The binder covers a patch of a carbon storage regulator from Planctomycetaceae where beta strands and a short connecting loop expose aromatic side chains among basic and polar ones. It is an antibody Fv, made of the variable domains of a heavy chain (HC) and a light chain (LC). All structures here are models, and the effects on binding are estimates from them that no experiment has checked.

Target sequence: MGWIRKESALLVLSRKTGESLLINDFQVTVGWIRFNKVQLVVSGVGDMLPVKQMLYMNEKIKVTTEIEIVVVNIRDEKVRVGITAPPGTAIQRL

Starting Fv: VH: QVQLQESGPGLVEPSGTLSLTCAVSGGSISSLQSWTWVRQTPGTGLEWIGEIDSLGITDYNPSLKSRVTISVDKSKNQFSLKLSSVIAADTAAYYCARTGDDGPAIAYWGQGTLVTVSS VL: DIQMTQSPSSLSASVGDRVSITCRASQNIYIDVNWYQQKPGKAPKLLINAASKLQSGVPSRVSGSGSGTDFTLTISSLQSEDFATYYCQQDFSNPYTFGQGTKVEIK

This is the structural model for those sequences.
């Protein structure tokens, strides 16, 4: 379900295990969550294989040169991610 | 499905460099979980050496960090271990491995290879 | 480093017995414990991750429990193929340390 479009450079969203965000044409999925770390899975467009990255709290992954995700915190089996992106970037919860 | 096979010299002289390669088949090294080295001795048991992820980011056991390098060769679908300045205590069975889909636990293991440090 | 202390170091049991192996962490590691089985001459085999999550292909007589610092691996009805050494491992923080092992001997 697409619903949210943000124009600001920073956005904080919560996701549970298996839930995804769509950032433009990139899908970011939470693979698994532990107390102090999370796995994020980034899927690109086309035939690109997914990239899986283990991130501790406050660690970052770049989706593109201009789009970055930081693990803000982890609570109640949810991860809060901060998204830094240019204005006009489409972001939706899936 | 994913299969891992260690290779490298079984005998290394003291102060030399232990060098092992892990060939990965049944899966791609480029976008999968972390690729891990573990060693085992009767005296010290199992010891996690370190790992490398799909972005090339390494994480090493602090006790070995000054002597260890883990690398990926994507073109050969292989990853490697180098341990420099070896001593007798580095004699062990060395396993290459991969984490599972559900956390950092080590789900896929090679058969292991014995490396002896001896003059 | 987080120390993982297993007990007992060895045990002998008969087919059909309930066997329990404990692992104590030197600090709170929540549920970040894995259990492995290793038979002579073979690599370890992952049985359980996240304290209680059974791996595919592992028989249901094997279970794990615990949180915080105290963890237990239980085999509810021991079979002859369960003769092996069992290791716990924490994956909460680097280095991901293993327990020293528990050897299970079958009469």
């Amino acid at each position: 379900m697409g619903w949210i479009r943000k124009e600001s450079a920073l956005l904080v969203l919560s996701r549970k295990t298996g839930e995804s965000l769509l950032i433009n044409d990139f899908q970011v999925t939470v693979g698994w969550i532990r107390f102090n770390k999370v796995q994020l899975v980034v899927s690109g467009v086309g035939d690109m294989l997914p990239v899986k990255q283990m991130l501790y709290m406050n660690e970052k992954i770049k989706v593109t040169t201009e789009i970055e995700i930081v693990v803000v915190n982890i609570r109640d089996e949810k991860v809060r991610v901060g998204i830094t992106a240019p204005p006009g970037t489409a972001i939706q919860r899936l | 499905q994913v299969q891992l096979q260690e290779s490298g010299p079984g005998l290394v002289e003291p102060s030399g460099t232990l060098s092992l390669t892990c060939a990965v088949s049944g899966g791609s090294i480029s976008s999968l979980q972390s690729w891990t080295w573990v060693r085992q001795t009767p005296g010290t048991g199992l010891e996690w050496i370190g790992e490398i992820d799909s972005l090339g980011i390494t994480d090493y056991n602090p006790s070995l960090k000054s002597r260890v390098t883990i690398s990926v060769d994507k073109s050969k679908n292989q990853f490697s271990l180098k341990l420099s300045s070896v001593i007798a205590a580095d004699t062990a069975a060395y396993y290459c491995a991969r984490t599972g889909d559900d956390g950092p636990a080590i789900a896929y293991w090679g058969q292991g290879t014995l490396v002896t440090v001896s003059s | 480093d987080i120390q993982m202390t297993q007990s007992p170091s060895s045990l002998s049991a008969s087919v059909g017995d309930r066997v329990s192996i404990t692992c104590r962490a030197s600090q709170n590691i929540y549920i970040d414990v894995n259990w492995y089985q290793q038979k002579p001459g073979k690599a370890p085999k992952l049985l359980i991750n996240a304290a209680s999550k059974l791996q595919s292909g592992v028989p249901s007589r094997v279970s794990g429990s615990g949180s915080g610092t105290d963890f237990t691996l239980t085999i509810s009805s021991l079979q002859s193929e369960d003769f092996a050494t069992y290791y716990c491992q924490q994956d909460f923080s680097n280095p991901y340390t293993f327990g020293q092992g528990t050897k299970v001997e079958i009469k």

Numbering runs sequentially along each chain, with no antibody scheme applied. Binder residues carry an HC or LC label, and unlabeled residues belong to the target. At the outset, the LC lies against R34, F35, N36, K37 and Y56, while the HC meets W32, L49, K52 and Q53. Each step alters the template, meaning the best design so far, and is compared with it.

Should the starting Fv carry A to Q at LC position 50, its predicted affinity falls. This CDR-L2 alanine only grazes R34. Glutamine could in principle accept a hydrogen bond from arginine, but the variant cannot be placed reliably on the target, so its contacts are unknown. The longer side chain may lack room. The template keeps its alanine.

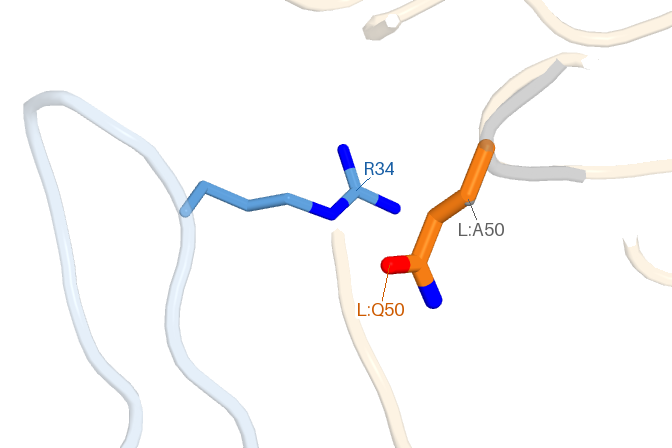
A to Q at LC position 50 beside target R34, overlaid on the earlier pose, with the old side chain gray, the new one orange and the target blue. Dashes in these pictures mark polar contacts in a single prediction; some don't hold up in repeat predictions, and the text doesn't count them.

The next step is Y to I at LC position 30, and the computed verdict is a greatly impaired binder. In CDR-L1, the tyrosine rests against F35 of the target's loop. Isoleucine is hydrophobic too, but it is shorter and branched, and probably a poor replacement for a flat ring against a phenylalanine. No dependable pose emerges, and the tyrosine stays.

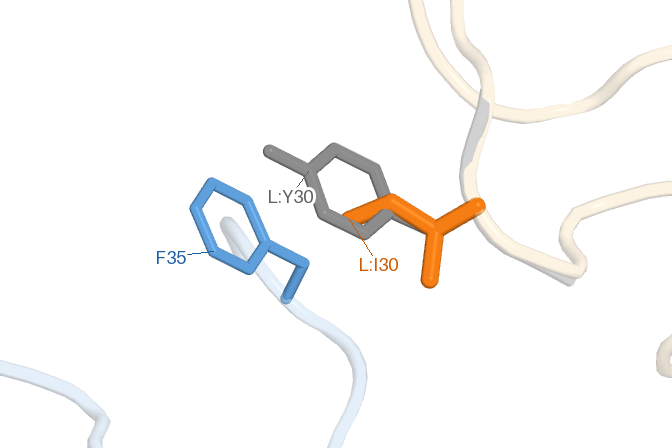
Y to I at LC position 30 with target F35, overlaid on the earlier pose.

The predicted effect of Y to H at LC position 96 is weaker binding. This CDR-L3 tyrosine forms a hydrogen bond with Y56. Histidine also has a ring that can hydrogen bond, though its smaller size may fit the site less well. The variant's placement is too uncertain to confirm that, and the substitution is dropped.

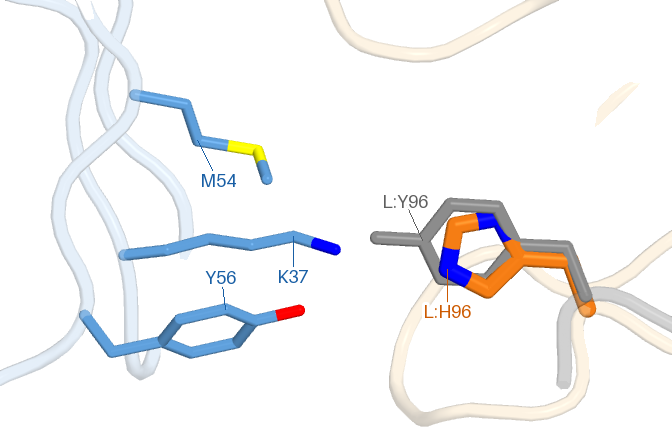
Y to H at LC position 96, with target K37, M54 and Y56.

Pairing D to T at HC position 102 with G to F at HC position 103 is predicted to be highly unfavorable for binding. Both original CDR-H3 residues make only slight contact with W32 and R34. The pair removes a negative charge and adds a bulky ring, and the model no longer settles on a trustworthy arrangement. Their separate effects cannot be told apart, and neither is kept.

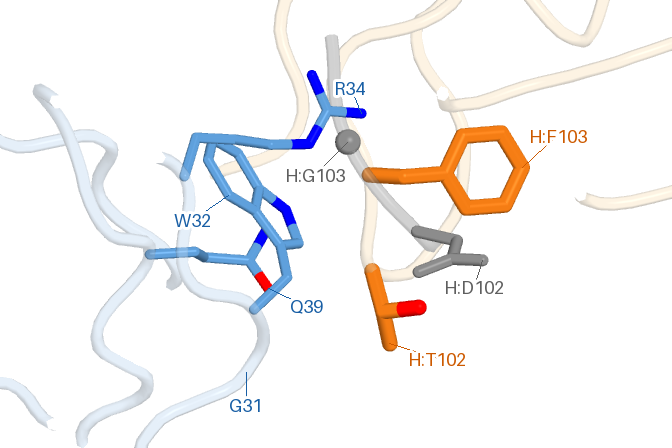
D to T at HC position 102 and G to F at HC position 103, overlaid on the earlier pose near target G31, W32, R34 and Q39.

If the binder takes N to I at LC position 49, its expected affinity drops sharply. The asparagine is a framework residue that brushes R34. A nonpolar side chain may be an awkward neighbor for that charged group, but the faint original contact and the variant's unresolved pose leave the size of the loss unexplained. The template is unchanged.

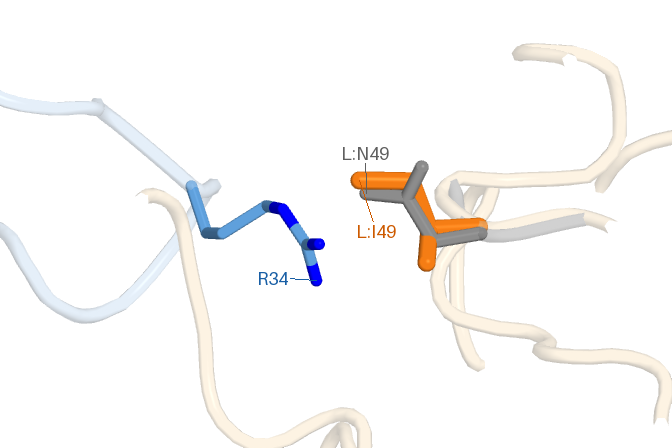
N to I at LC position 49 beside target R34, overlaid on the earlier pose.

For G to S at HC position 103, the models indicate a severely impaired binder. The glycine lies at the fringe of W32 and R34, and even this small addition leaves the Fv without a reliable placement. Glycine permits backbone angles that other residues resist, which the loop may need in its present sequence and pose. Serine is set aside.

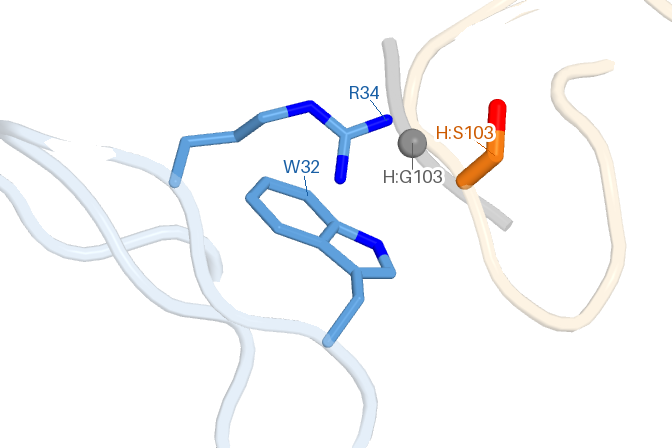
G to S at HC position 103, with target W32 and R34.

With G to Y at HC position 103, binding is predicted to become much weaker. An aromatic ring might be expected to stack on W32 or R34, but no credible pose supports that. Small and large replacements have now fared similarly, which suggests that the loop's current shape matters more than side-chain size. The starting Fv remains the template.

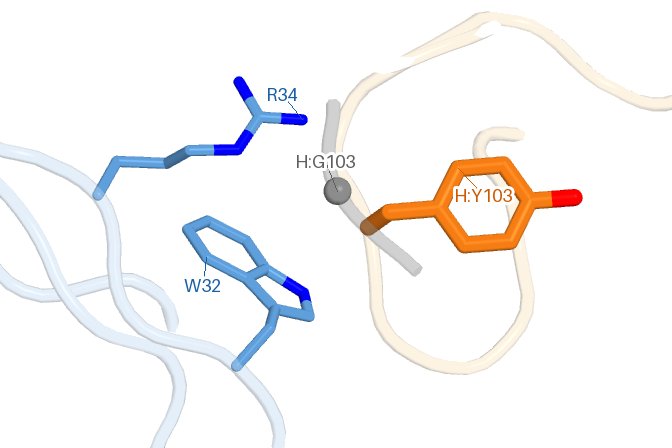
G to Y at HC position 103 near target W32 and R34, overlaid on the earlier pose.

T to R at HC position 99 has a favorable predicted effect on binding. The threonine, near the base of CDR-H3, has no consistent contact with the target, whereas arginine reaches M54 and lies against it. HC L55 also picks up contact with I61. No salt bridge appears for the arginine, so its value is probably its length, with the hydrocarbon part of the side chain suiting methionine. This variant becomes the template.

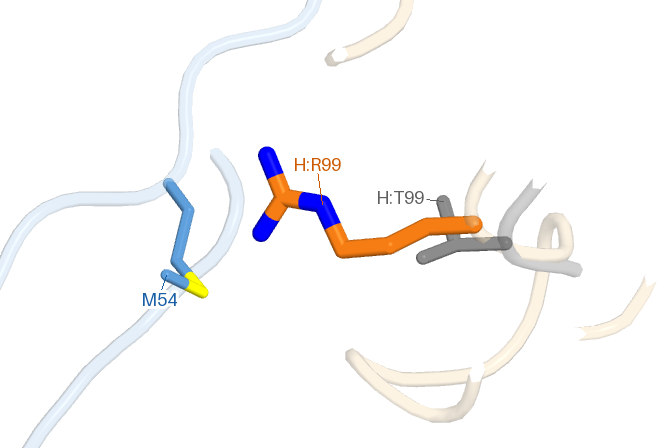
T to R at HC position 99, with target M54.

Give that template D to K at HC position 59, and its computed affinity rises. The CDR-H2 aspartate makes no lasting target contact, while the lysine forms a salt bridge with the target's E59. Elsewhere, HC L55 now rests on Q53. A longer side chain with the opposite charge plausibly turns an acidic neighbor into a partner. The lysine is carried forward alongside HC R99.

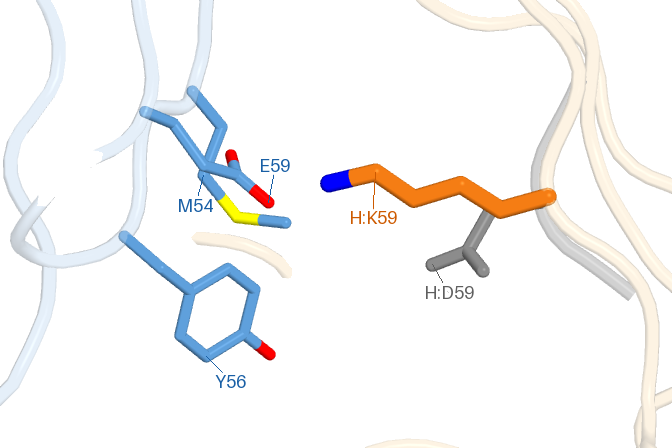
D to K at HC position 59, with target M54, Y56 and E59.

Next come D to G at HC position 102 and G to L at HC position 103, for which the prediction is a greatly improved binder. The pose shifts. Where the old pair merely skimmed W32 and R34, the backbone of HC G102 now hydrogen bonds to Q39 and to the backbone of K52, and HC L103 lightly touches Q39 and M54. In CDR-H1, the backbone of HC L32 bonds to Q53, and HC Q33 bonds to the backbone of K52. HC L55 moves from Q53 to K60. The salt bridge from HC D101 to K52 is lost, as is the packing of LC D32 against R34.

In effect, the glycine moves one place along the loop, which may let the main chain approach the target's strands. That could also explain why position 103 now accepts a side chain, although neither substitution can be credited alone. Both enter the template.

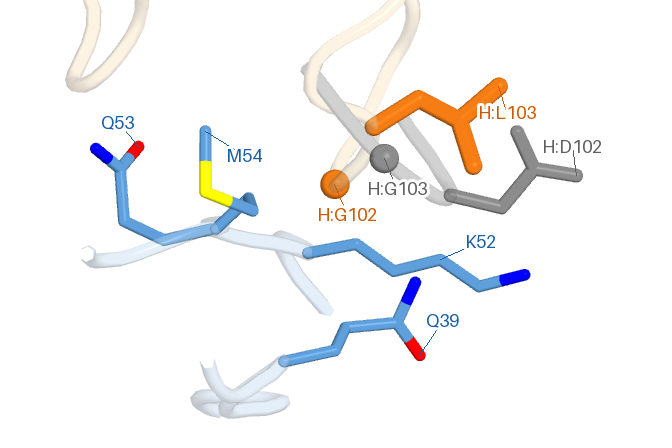
D to G at HC position 102 and G to L at HC position 103, with the old binder overlaid on the new pose near target Q39, K52, Q53 and M54.

G to E at HC position 102 is predicted to give far weaker binding. Glutamate gains a salt bridge with K52, lies against Q39 and K52, and bonds to W32 through its backbone, while HC L32 gains packing on Q53. However, both of the glycine's backbone hydrogen bonds disappear, along with the bond from HC Q33 to K52. The new charge pair apparently cannot repay the loss of that close main-chain fit. The template retains glycine.

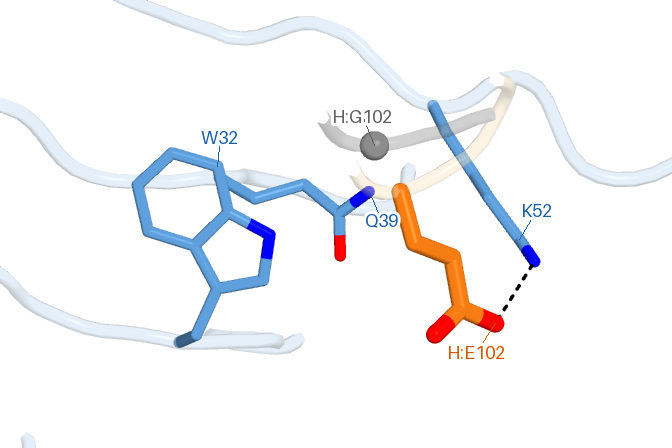
G to E at HC position 102, with the old binder overlaid on the new pose near target W32, Q39 and K52.

Combining S to G at HC position 54 with G to E at HC position 102 is computed to be strongly unfavorable. In this pose, HC position 54 has no stable target contact as either residue. The glutamate again trades the glycine's hydrogen bonds for a K52 salt bridge and a backbone bond to W32. The HC D101 backbone bonds to Q39 and HC L32 packs against Q53, but HC L55 leaves K60. Since glutamate alone gives a large predicted loss, it is the probable cause here too. The pair is discarded.

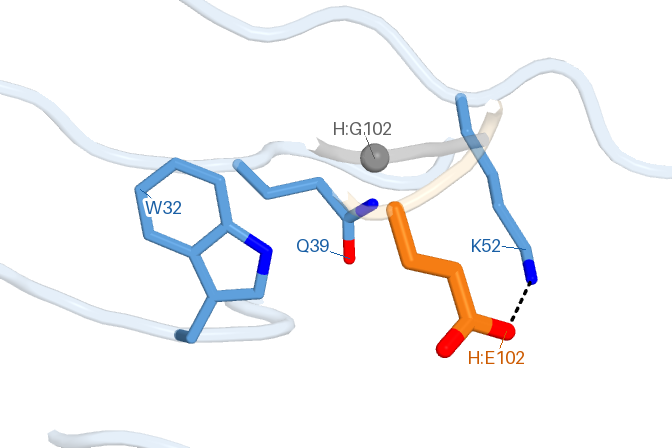
G to E at HC position 102, with the old binder overlaid on the new pose beside target W32, Q39 and K52.

Should the template receive D to G at LC position 91, its modeled affinity declines. This CDR-L3 aspartate forms salt bridges with R34 and K37, and its backbone hydrogen bonds to K37 and Y56. Glycine preserves the backbone bonds but gives up the salt bridges, and LC D32 loses its own bridge to R34. The carboxylate therefore seems to matter in its own right against this basic patch, and it stays.

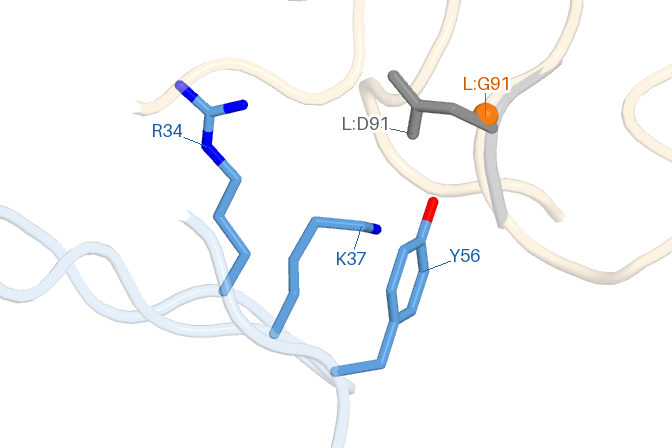
D to G at LC position 91, with target R34, K37 and Y56.

For L to A at HC position 32 together with G to H at HC position 102, the computed verdict is a badly impaired binder. The leucine packs against V51 and bonds to Q53 through its backbone, whereas alanine holds no regular contact. Histidine loses the glycine's bonds to Q39 and K52 and just grazes W32. As the pose shifts, HC Q33 exchanges its bond to the K52 backbone for one to Q39 and packs against K52 and Q53, while HC L55 loses K60 and K62. Either substitution could be responsible, and neither is adopted.

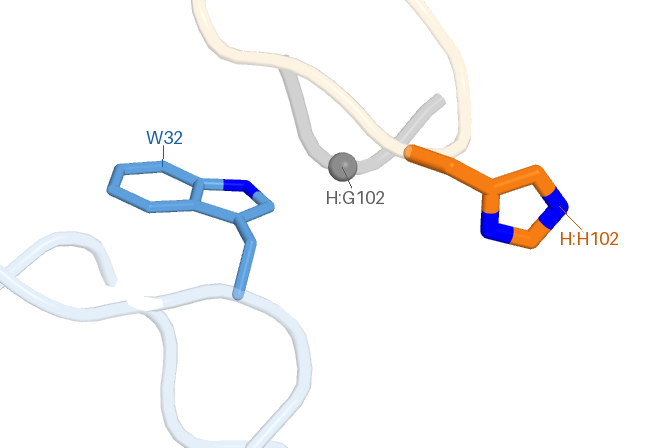
G to H at HC position 102, with the old binder overlaid on the new pose near target W32.

Introducing Y to K at LC position 30 along with Y to H at LC position 96 is expected to weaken binding. Lysine still lies against F35, and histidine keeps the tyrosine's packing on Y56 while adding a hydrogen bond. The one contact lost is the packing of LC F92 on N36, so the contacts explain little. The result agrees with the earlier steps at both positions, without showing which substitution matters more. Both tyrosines remain.

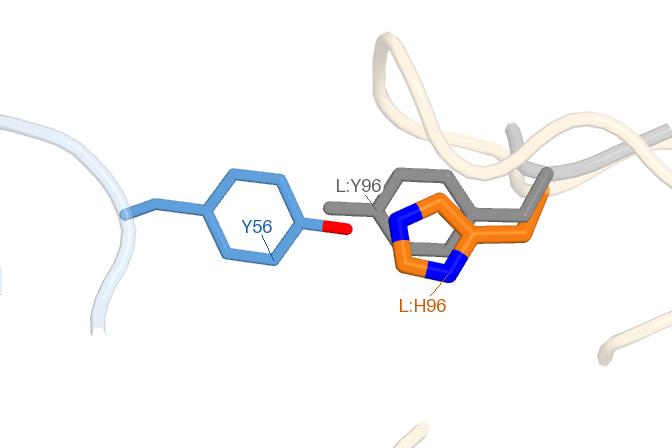
Y to H at LC position 96, with target Y56.

The best design overall carries D to K at HC position 59, T to R at HC position 99, D to G at HC position 102 and G to L at HC position 103, with the LC unchanged. It is predicted to bind far better than the starting Fv, and its interface is modeled with confidence.

Final Fv: VH: QVQLQESGPGLVEPSGTLSLTCAVSGGSISSLQSWTWVRQTPGTGLEWIGEIDSLGITKYNPSLKSRVTISVDKSKNQFSLKLSSVIAADTAAYYCARRGDGLPAIAYWGQGTLVTVSS VL: DIQMTQSPSSLSASVGDRVSITCRASQNIYIDVNWYQQKPGKAPKLLINAASKLQSGVPSRVSGSGSGTDFTLTISSLQSEDFATYYCQQDFSNPYTFGQGTKVEIK

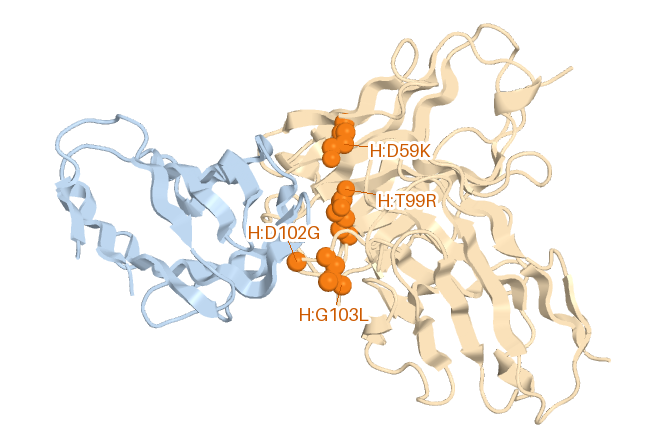
The whole final complex, with the target pale blue, the binder pale orange and side chains that differ from the start as orange spheres.

Against this target, the predictions favor acidic side chains at LC 32 and 91, facing R34 and K37, and aromatic rings at LC 30, 92 and 96, covering F35, N36 and Y56. In the HC, they favor lysine at 59 opposite the target's E59 and a long arginine at 99 against M54. They also favor glycine at HC 102, paired with leucine at 103, where the backbone can bond to Q39 and K52. The modeled interface is completed by HC L32 at V51 and Q53, HC Q33 at K52, HC L55 at K60 and K62, and HC P104 at W32, K37 and M54.

The predictions argue against removing the charge at LC 91, replacing the tyrosines at LC 30 and 96, or putting isoleucine at LC 49 or glutamine at LC 50. They also discourage filling HC 103 while HC 102 has a side chain, or giving up the glycine at HC 102, even in exchange for a salt bridge.